Mutating an antibody Fv against a bacterial YjbQ family protein

The target, a bacterial YjbQ family protein (residues unprefixed): MTILESFNVKTRAKDEWVAVTREVESIVSRSGVREGICVVFVPHTTAAVTINENADPDVPRDVLFALDSISPDRREFRHGEGNSAAHTKTALVGPSLTVIVTGGRLLLGTWQGIWFNEYDGPRTRHVHVRVLGE

The starting Fv (heavy chain H:, light chain L:, each numbered sequentially): VH: EVQLVESGGGLVKPGGSLKLSCAASGFTLKNFAMSWVRQTPEKRLEWVAMIGIVGGMEYYPDSVKGRFTISRDNAKNTLYLQMSSLRSEDTAMYYCARVRKKLGFDYWGQGTLVTVSA VL: DIQMTQSPASQSASLGESVTITCLASQTTFNDLAWYQQKPGKSPQLLIYAASKLADGVPSRFSGSGSGTKFSFKISSLQAEDFVSYYCQQQAYLPLTFGGGTKLEIK

Predicted structure:
Amino acid sequence: MTILESFNVKTRAKDEWVAVTREVESIVSRSGVREGICVVFVPHTTAAVTINENADPDVPRDVLFALDSISPDRREFRHGEGNSAAHTKTALVGPSLTVIVTGGRLLLGTWQGIWFNEYDGPRTRHVHVRVLGE
Amino acid sequence: EVQLVESGGGLVKPGGSLKLSCAASGFTLKNFAMSWVRQTPEKRLEWVAMIGIVGGMEYYPDSVKGRFTISRDNAKNTLYLQMSSLRSEDTAMYYCARVRKKLGFDYWGQGTLVTVSA
Amino acid sequence: DIQMTQSPASQSASLGESVTITCLASQTTFNDLAWYQQKPGKSPQLLIYAASKLADGVPSRFSGSGSGTKFSFKISSLQAEDFVSYYCQQQAYLPLTFGGGTKLEIK
């Protein structure tokens, strides 16, 4: 079984994490896949997707702060749009996730959520979800 | 001091609805994940709902999914459980609990009794 | 779903003795396991979190150990107030699940 669905994320800040676990779980549920894999793909070069803690808003805040320390704007950057810090954050995090589907659900730990990562917003962004059954 | 006070329980017929409330004091509700847990007459503890800090992070076991809705009103510092399509097996003492990240439910209310009987 | 098998379901003991209660998980829970005490007519109270860490204000006679699938809860030097019910709970994976409980009775 194979299902491909997509949704948009409207971001409101330059750097922002948006919880998308519910949207992905809904797609898995509609797919009818009981056992398999779910691929979440972000088709952007300045936005990414990750799994991280869903229980404390300080975690996304602290991670965003830490990423700014790792990937600040630098005067040596030559990219004409001036957003190489955002491209670097995207390269570090990555544009896709693969999550196990078992029992008709995503196999996530209790405190894991799926987070859309905006690094060059505000924008309307796209997410693709592919569910592959056994 | 942290306190959780449940209300809204009572006797209801099968198929009926109830809305439980949990008034929180001594902490800011919006900063914590929260949960509802019920205790059956046989003394089994069953988790029935959890809400994360961010909207759209509501979780349920299959036994209540589609019938129960957890929500919160951060301005009122109050947690809710909307129950519908109630069944006799939903008869239990319902507790709200504060979720201590990764570790446990560190504060519980005193509970409110829900009895589902013809 | 992770099934928690708690044993024994009941146990008798005398004041001053030690007892051990066990929970077995059907899949690994890492160390995401909690122990609760419940006095008659009261709500549960957290005793142990992260398998082995005492919650604030919990007497040192209570202890927890284990990881993965096998966990133990021990009460040393039983006091009169300890003869109540105890439950484990895993928090590693949803749905969150509790053990069936152990009622501790005075001999």

All structures and binding effects here are computed rather than measured.

Candidate 1 is H:p.Lys101Arg. H:Lys101, in CDR-H3, lies against the target's Glu53 and Ala55 and forms a salt bridge with Glu53. What does a different positive residue do here?

Result: Predicted affinity falls, and the starting design remains the running best. No reliable pose emerges, but charge alone seems insufficient, and arginine's larger head may fit poorly.

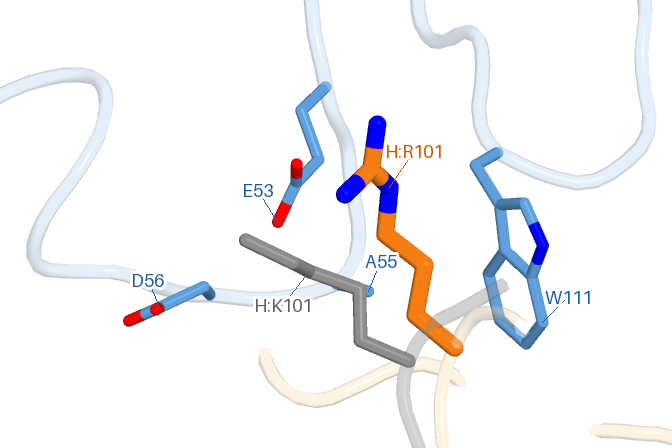
H:p.Lys101Arg near Glu53, Ala55 and Trp111, with the old side chain gray, the new one orange and target residues blue. These views use one predicted model apiece and draw its polar contacts as dashes; a bond that most other predictions lack is treated as absent in the text.

Candidate 2 is H:p.Val54Ala + H:p.Lys101Pro. H:Val54 rests on Trp115, while H:Lys101 pairs with Glu53. What follows when both shrink?

Result: Computed binding goes up, making this the running best. H:Ala54 still meets Trp115. H:Pro101 gives up the salt bridge but fits against Glu53, Ala55 and Trp111, and H:Ile53 gains a backbone hydrogen bond with Asn54. Smaller residues may let the loops settle closer, though neither mutation is tested alone.

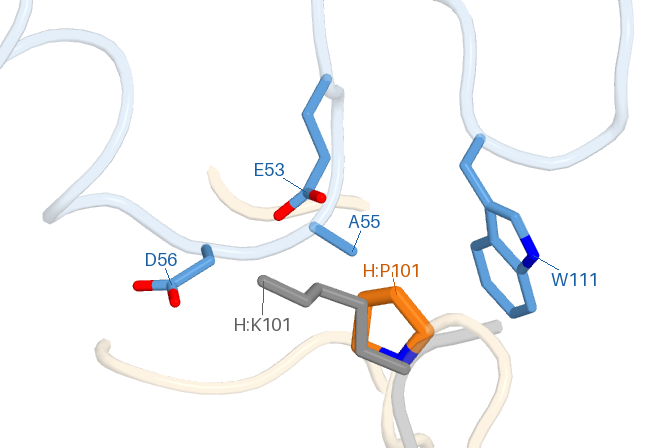
H:p.Lys101Pro beside target Glu53, Ala55 and Trp111.

Candidate 3 is H:p.Met50Tyr + H:p.Gly56Lys. H:Met50 contacts Trp111, and H:Gly56 bonds backbone to backbone with Arg22. How do larger residues fare?

Result: The candidate is predicted to bind far more weakly and is dropped. Its placement is uncertain. Crowding at Trp111 or a distorted CDR-H2 backbone could be responsible.

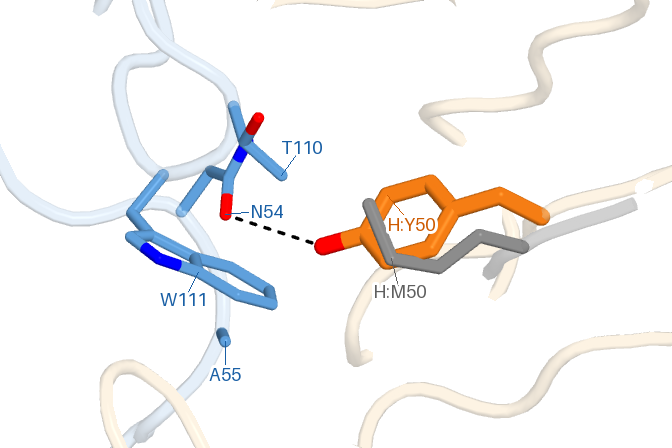
H:p.Met50Tyr with target Asn54, Thr110 and Trp111.

Candidate 4 is H:p.Asn31Met + H:p.Tyr59Asn + L:p.Gln91Val. H:Asn31 touches Pro57, H:Tyr59 hydrogen-bonds to Asn54, and L:Gln91 meets Trp111 while its backbone bonds to Thr110. Which way does the prediction move?

Result: Computed binding goes down sharply, so the running best stands. Losing the tyrosine's hydrogen bond may contribute, but there is no dependable structure and the mutations cannot be separated.

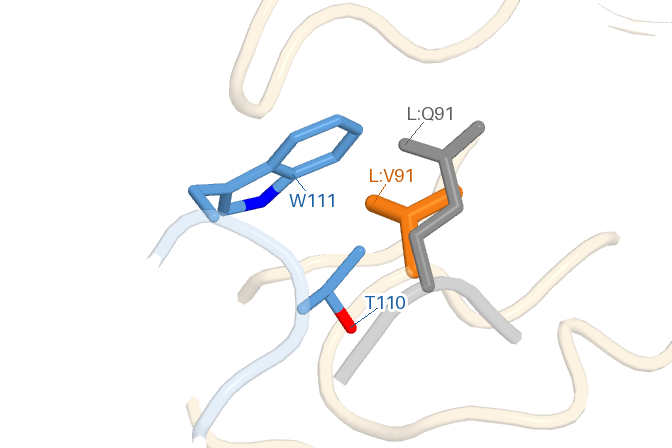
L:p.Gln91Val beside target Thr110 and Trp111.

Candidate 5 is H:p.Tyr59Trp + H:p.Val99Gly. H:Tyr59 bonds to Asn54, and H:Val99 leans on Trp111. What happens when one grows and the other loses its side chain?

Result: The pair is expected to hurt badly and is not kept. The pose is unresolved. Tryptophan lacks tyrosine's hydroxyl and glycine offers Trp111 little surface, either of which might matter.

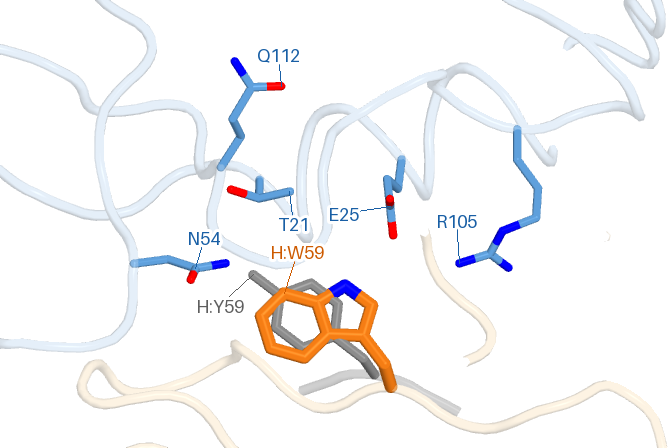
H:p.Tyr59Trp among target Thr21, Glu25, Asn54 and Gln112.

Candidate 6 is H:p.Gly52Pro + L:p.Tyr93Phe + L:p.Pro95Leu. H:Gly52 grazes Asn54, and L:Pro95 just reaches Arg105. L:Tyr93 lies along Leu107, Leu108 and Gly109, its backbone bonded to Thr110. What is the combined effect?

Result: Predicted affinity falls steeply, and all three are discarded. No trustworthy contacts are available. Because proline restricts the backbone, adding one and removing another may reshape both loops.

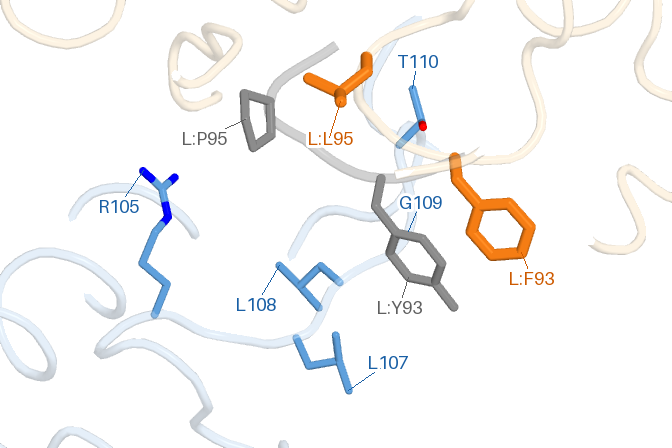
L:p.Tyr93Phe + L:p.Pro95Leu near target Arg105 and Leu107 through Thr110.

Candidate 7 is H:p.Met57Leu. H:Met57, in CDR-H2, sits against Ala19, Asn54 and Trp115. Does a branched hydrophobic residue make a difference?

Result: This design is predicted to bind more tightly and becomes the running best. H:Leu57 keeps the same partners. Nearby, H:Glu58 settles against Arg22, and H:Tyr59 touches Thr21 and bonds to the Gln112 backbone, although H:Met50 leaves Trp111. The less flexible leucine probably fills the site while seating its neighbours better.

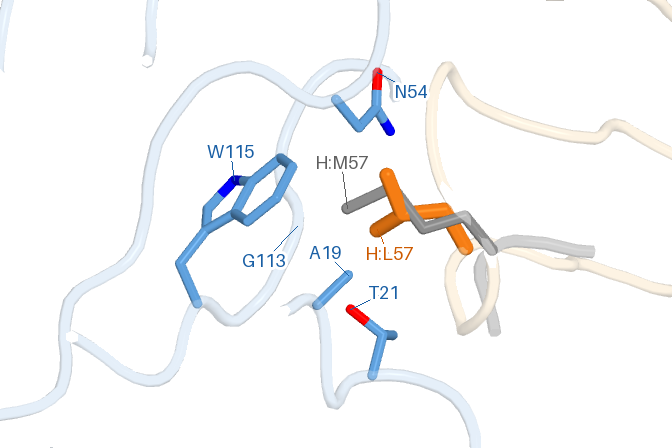
H:p.Met57Leu with target Ala19, Asn54 and Trp115.

Candidate 8 is H:p.Glu58Tyr + H:p.Lys102Tyr. H:Glu58 forms a salt bridge with Arg22, and H:Lys102 lies against Trp111. What do tyrosines do in their place?

Result: Computed binding drops a long way, leaving the running best unchanged. The complex cannot be modelled with confidence, so loss of the salt bridge and added bulk are only possible explanations.

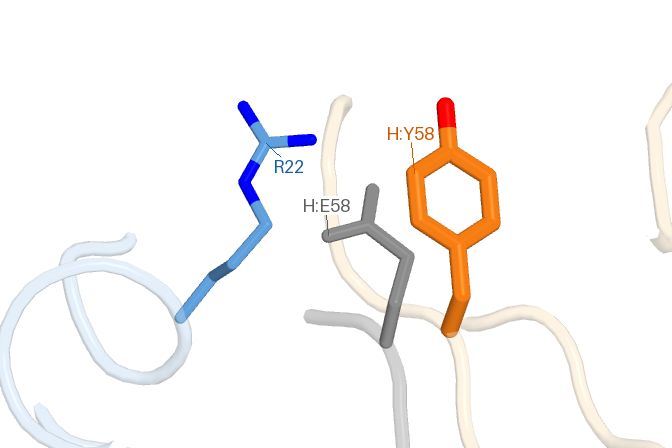
H:p.Glu58Tyr beside target Arg22.

Candidate 9 is H:p.Ile53Thr. H:Ile53 contacts Ala55, Asp56, Pro57 and Trp115 and shares a backbone hydrogen bond with Asn54. How does a smaller, polar residue compare?

Result: Predicted affinity falls, and isoleucine stays. H:Thr53 retains only Ala55 and Pro57. H:Gly56 loses its bond to Arg22, and H:Leu57 leaves Ala19 and Asn54. In this version of the loop, isoleucine's bulk appears to hold the neighbours in place.

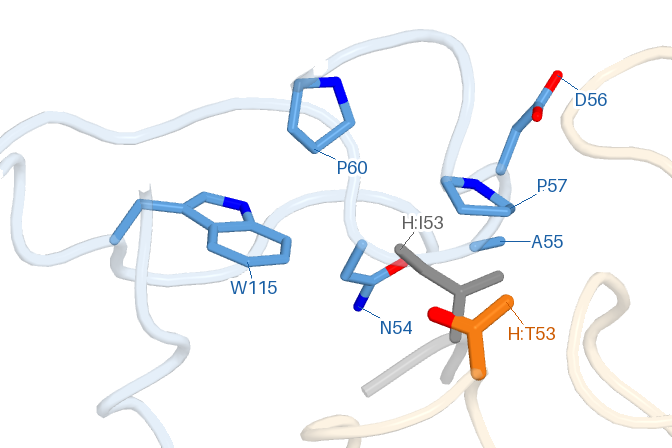
H:p.Ile53Thr near target Asn54 through Pro57 and Trp115.

Candidate 10 is L:p.Gln91His. L:Gln91, in CDR-L3, bonds to Thr110 through its backbone. What does a ring change?

Result: Computed binding is about level, and the mutation is not adopted. L:His91 keeps the bond and reaches Trp111, while H:Lys102 loses its own Trp111 contact. The changes may cancel.

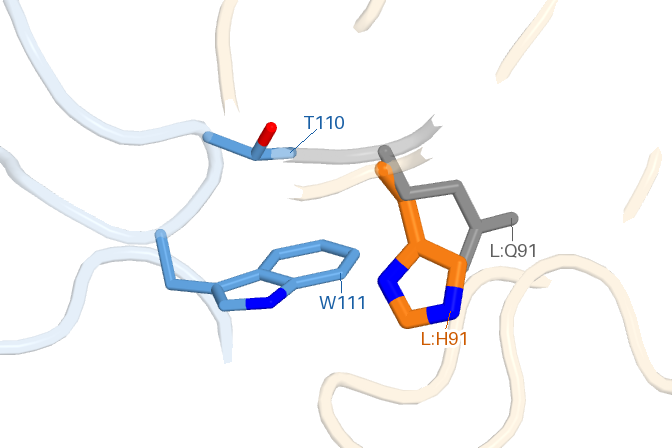
L:p.Gln91His with target Thr110 and Trp111.

Candidate 11 is H:p.Gly52Met + H:p.Gly55Gln + H:p.Gly56Asp. H:Gly52 brushes Asn54, H:Gly55 skims Ala19 and Arg22, and H:Gly56 bonds to the backbones of Thr21 and Arg22. What happens when these CDR-H2 glycines acquire side chains?

Result: Predicted affinity rises, and all three carry forward. H:Met52 lies against Asn54, Thr110 and Trp111. H:Gln55 contacts Val20 and hydrogen-bonds to Glu23 and the backbones of Ala19, Thr21 and Arg22. H:Asp56 loses the glycine's bonds and hardly meets Arg22. The new packing and polar bonds plausibly outweigh that loss, though the credit belongs to the set.

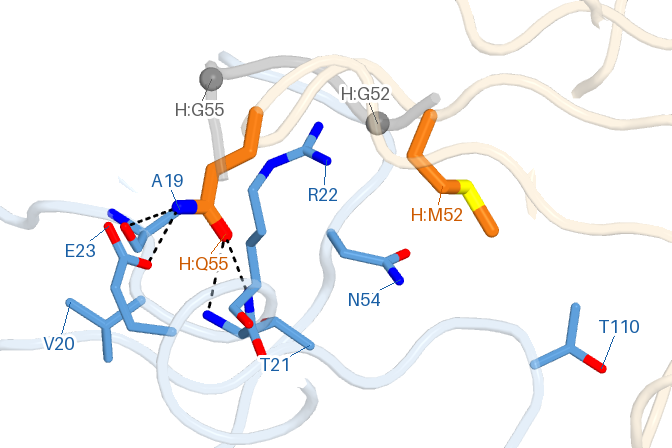
H:p.Gly52Met + H:p.Gly55Gln with target Ala19 through Glu23, Asn54 and Thr110.

Candidate 12 is H:p.Tyr59Asn + L:p.Leu96Arg. H:Tyr59 now has only glancing contact with Thr21 and Glu25, as does L:Leu96 with Thr110. What comes of replacing them?

Result: Much weaker binding is predicted, and the running best holds. No clear pose is found. Arginine may bury a charge near the junction of the Fv chains, or the tyrosine may matter more than its contacts suggest.

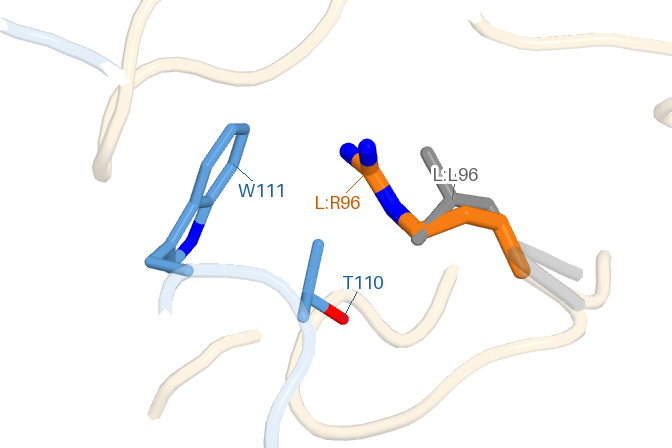
L:p.Leu96Arg near target Thr110 and Trp111.

Candidate 13 is H:p.Pro101Leu. H:Pro101 sits against Glu53, Ala55 and Trp111. How does a longer nonpolar residue fare?

Result: The mutation is expected to hurt, so proline remains. H:Leu101 keeps Glu53 and Ala55 but trades Trp111 for Asp56. Together with the arginine result, this suggests that the site favors a compact residue.

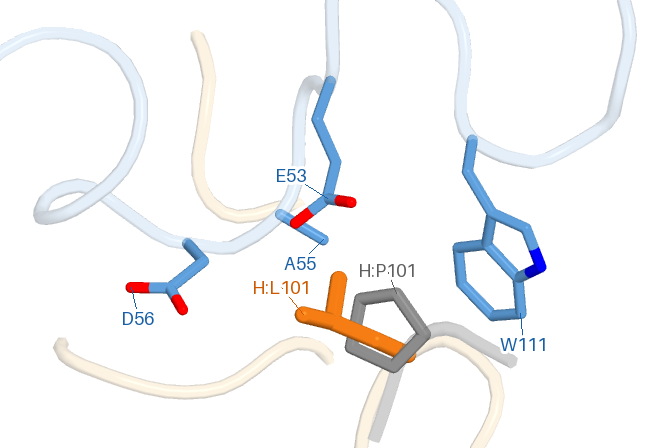
H:p.Pro101Leu among target Glu53, Ala55, Asp56 and Trp111.

Candidate 14 is H:p.Ile53Thr + H:p.Val99Ala. In the running best, H:Ile53 contacts Ala55 and H:Val99 contacts Trp111. What does trimming both do?

Result: Computed binding goes up, giving a new running best. H:Thr53 hydrogen-bonds to the backbones of Asn54 and Asp56 and touches Ala55 and Pro57. H:Ala99 scarcely reaches Trp111, and H:Tyr59 gains a bond to Glu25. Isoleucine has less packing to lose than in candidate 9, so the remodelled loop may now suit a hydroxyl, but H:p.Val99Ala could also explain the difference.

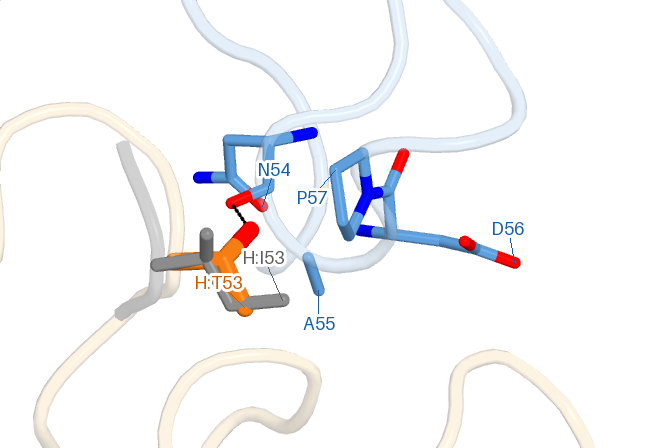
H:p.Ile53Thr beside target Asn54, Ala55, Asp56 and Pro57.

Candidate 15 is H:p.Leu29Ile + L:p.Leu94Thr. H:Leu29 has no consistent target contact, and L:Leu94 rests on Thr110. Does the prediction shift?

Result: Predicted affinity is essentially unchanged, and neither mutation is kept. L:Thr94 still touches Thr110 and adds a backbone bond to it, while H:Tyr59 loses its bond to Glu25, perhaps an even exchange.

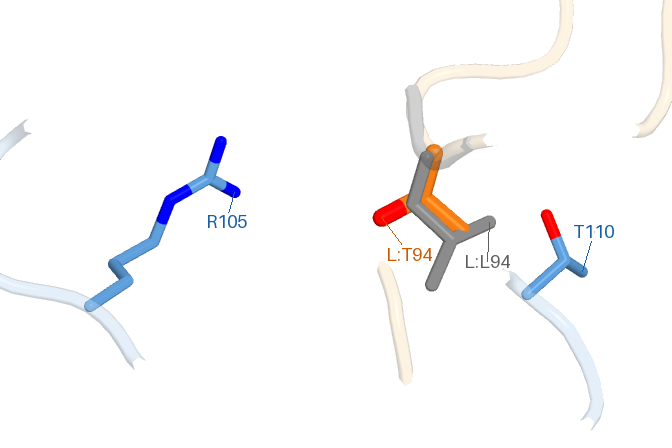
L:p.Leu94Thr with target Arg105 and Thr110.

Candidate 16 is H:p.Gln55Val + L:p.Ala92Lys. H:Gln55 hydrogen-bonds along the stretch from Ala19 to Glu23, and L:Ala92 holds Thr110 through its backbone. How does this pair compare?

Result: Computed binding goes down heavily, and the pair is rejected. L:Lys92 preserves the backbone bonds. H:Val55 touches Ala19 and Trp115 but makes none of glutamine's bonds, and H:Thr53 loses its bonds to Asn54. Disruption of this polar network is the likelier cause, although the lysine is not ruled out.

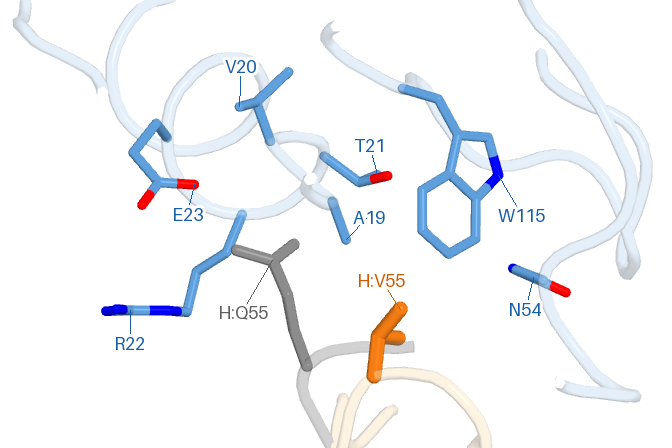
H:p.Gln55Val near target Ala19 through Glu23 and Trp115.

Candidate 17 is H:p.Gln55Met + H:p.Leu57Glu. H:Gln55 has the same bonds as before, and H:Leu57 now lies against Thr21 and Arg22. What if the polar and nonpolar positions trade places?

Result: Predicted binding stays about the same, and the running best is retained. H:Met55 only touches Ala19, but H:Glu57 hydrogen-bonds to Thr21 and the backbones of Thr21 and Arg22. These bonds may replace glutamine's, despite the like charge of nearby Glu23.

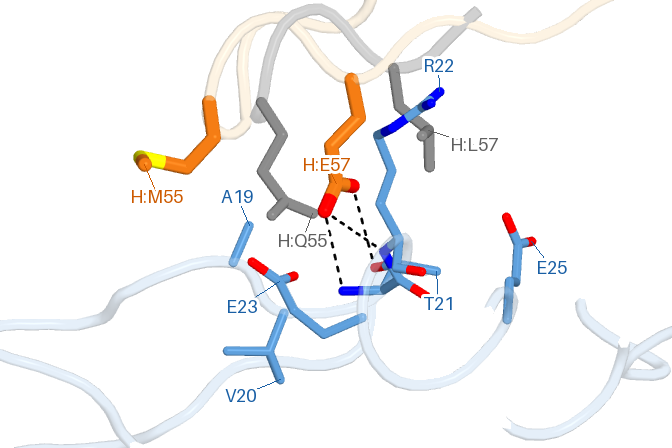
H:p.Gln55Met + H:p.Leu57Glu with target Ala19 through Glu23 and Glu25.

The overall best is candidate 14: VH: EVQLVESGGGLVKPGGSLKLSCAASGFTLKNFAMSWVRQTPEKRLEWVAMIMTAQDLEYYPDSVKGRFTISRDNAKNTLYLQMSSLRSEDTAMYYCARARPKLGFDYWGQGTLVTVSA VL: DIQMTQSPASQSASLGESVTITCLASQTTFNDLAWYQQKPGKSPQLLIYAASKLADGVPSRFSGSGSGTKFSFKISSLQAEDFVSYYCQQQAYLPLTFGGGTKLEIK

It carries H:p.Gly52Met + H:p.Ile53Thr + H:p.Val54Ala + H:p.Gly55Gln + H:p.Gly56Asp + H:p.Met57Leu + H:p.Val99Ala + H:p.Lys101Pro. It is predicted to bind far more tightly than the starting design, with a confidently modelled interface.

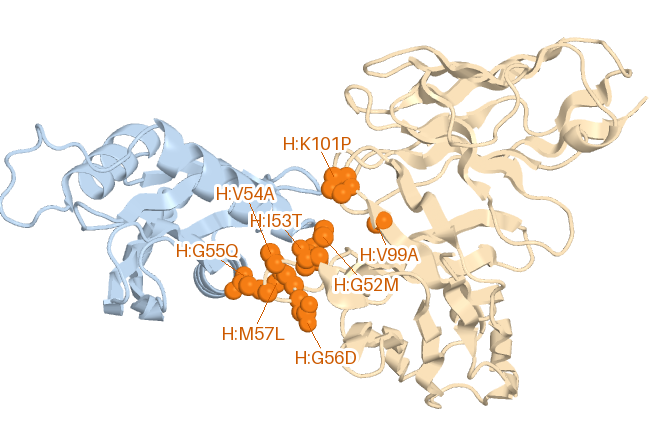
The final complex, with the target pale blue, the binder pale orange and side chains that differ from the start as orange spheres.

The predictions favor a binder whose CDR-H2 hydrogen-bonds to the target's backbone. The start of the helix at Thr21 and Arg22 appears to want a polar partner, supplied by H:Gln55 or, about equally well, by H:Glu57 alongside H:Met55. The stretch from Asn54 to Pro57 suits small residues, H:Thr53 and H:Ala54, although threonine is favored only with the remodelled loop and H:Ala99. Around Trp111, the preferred design offers nonpolar surface from H:Met50, H:Met52 and a compact H:Pro101. The backbone of L:Gln91 through L:Tyr93 holds Thr110, while L:Tyr93 also covers Leu107 through Gly109, so preserving that loop's shape looks sensible.

The predictions argue against arginine or leucine in place of H:Pro101, and against removing the hydrogen bonds of H:Gln55 without a substitute. They also disfavor replacing H:Tyr59, putting tyrosine in place of H:Met50, H:Glu58 or H:Lys102, and disturbing L:Pro95 or L:Leu96. Apart from those at H:Pro101, these cautions rest on combined mutations whose individual effects are unknown.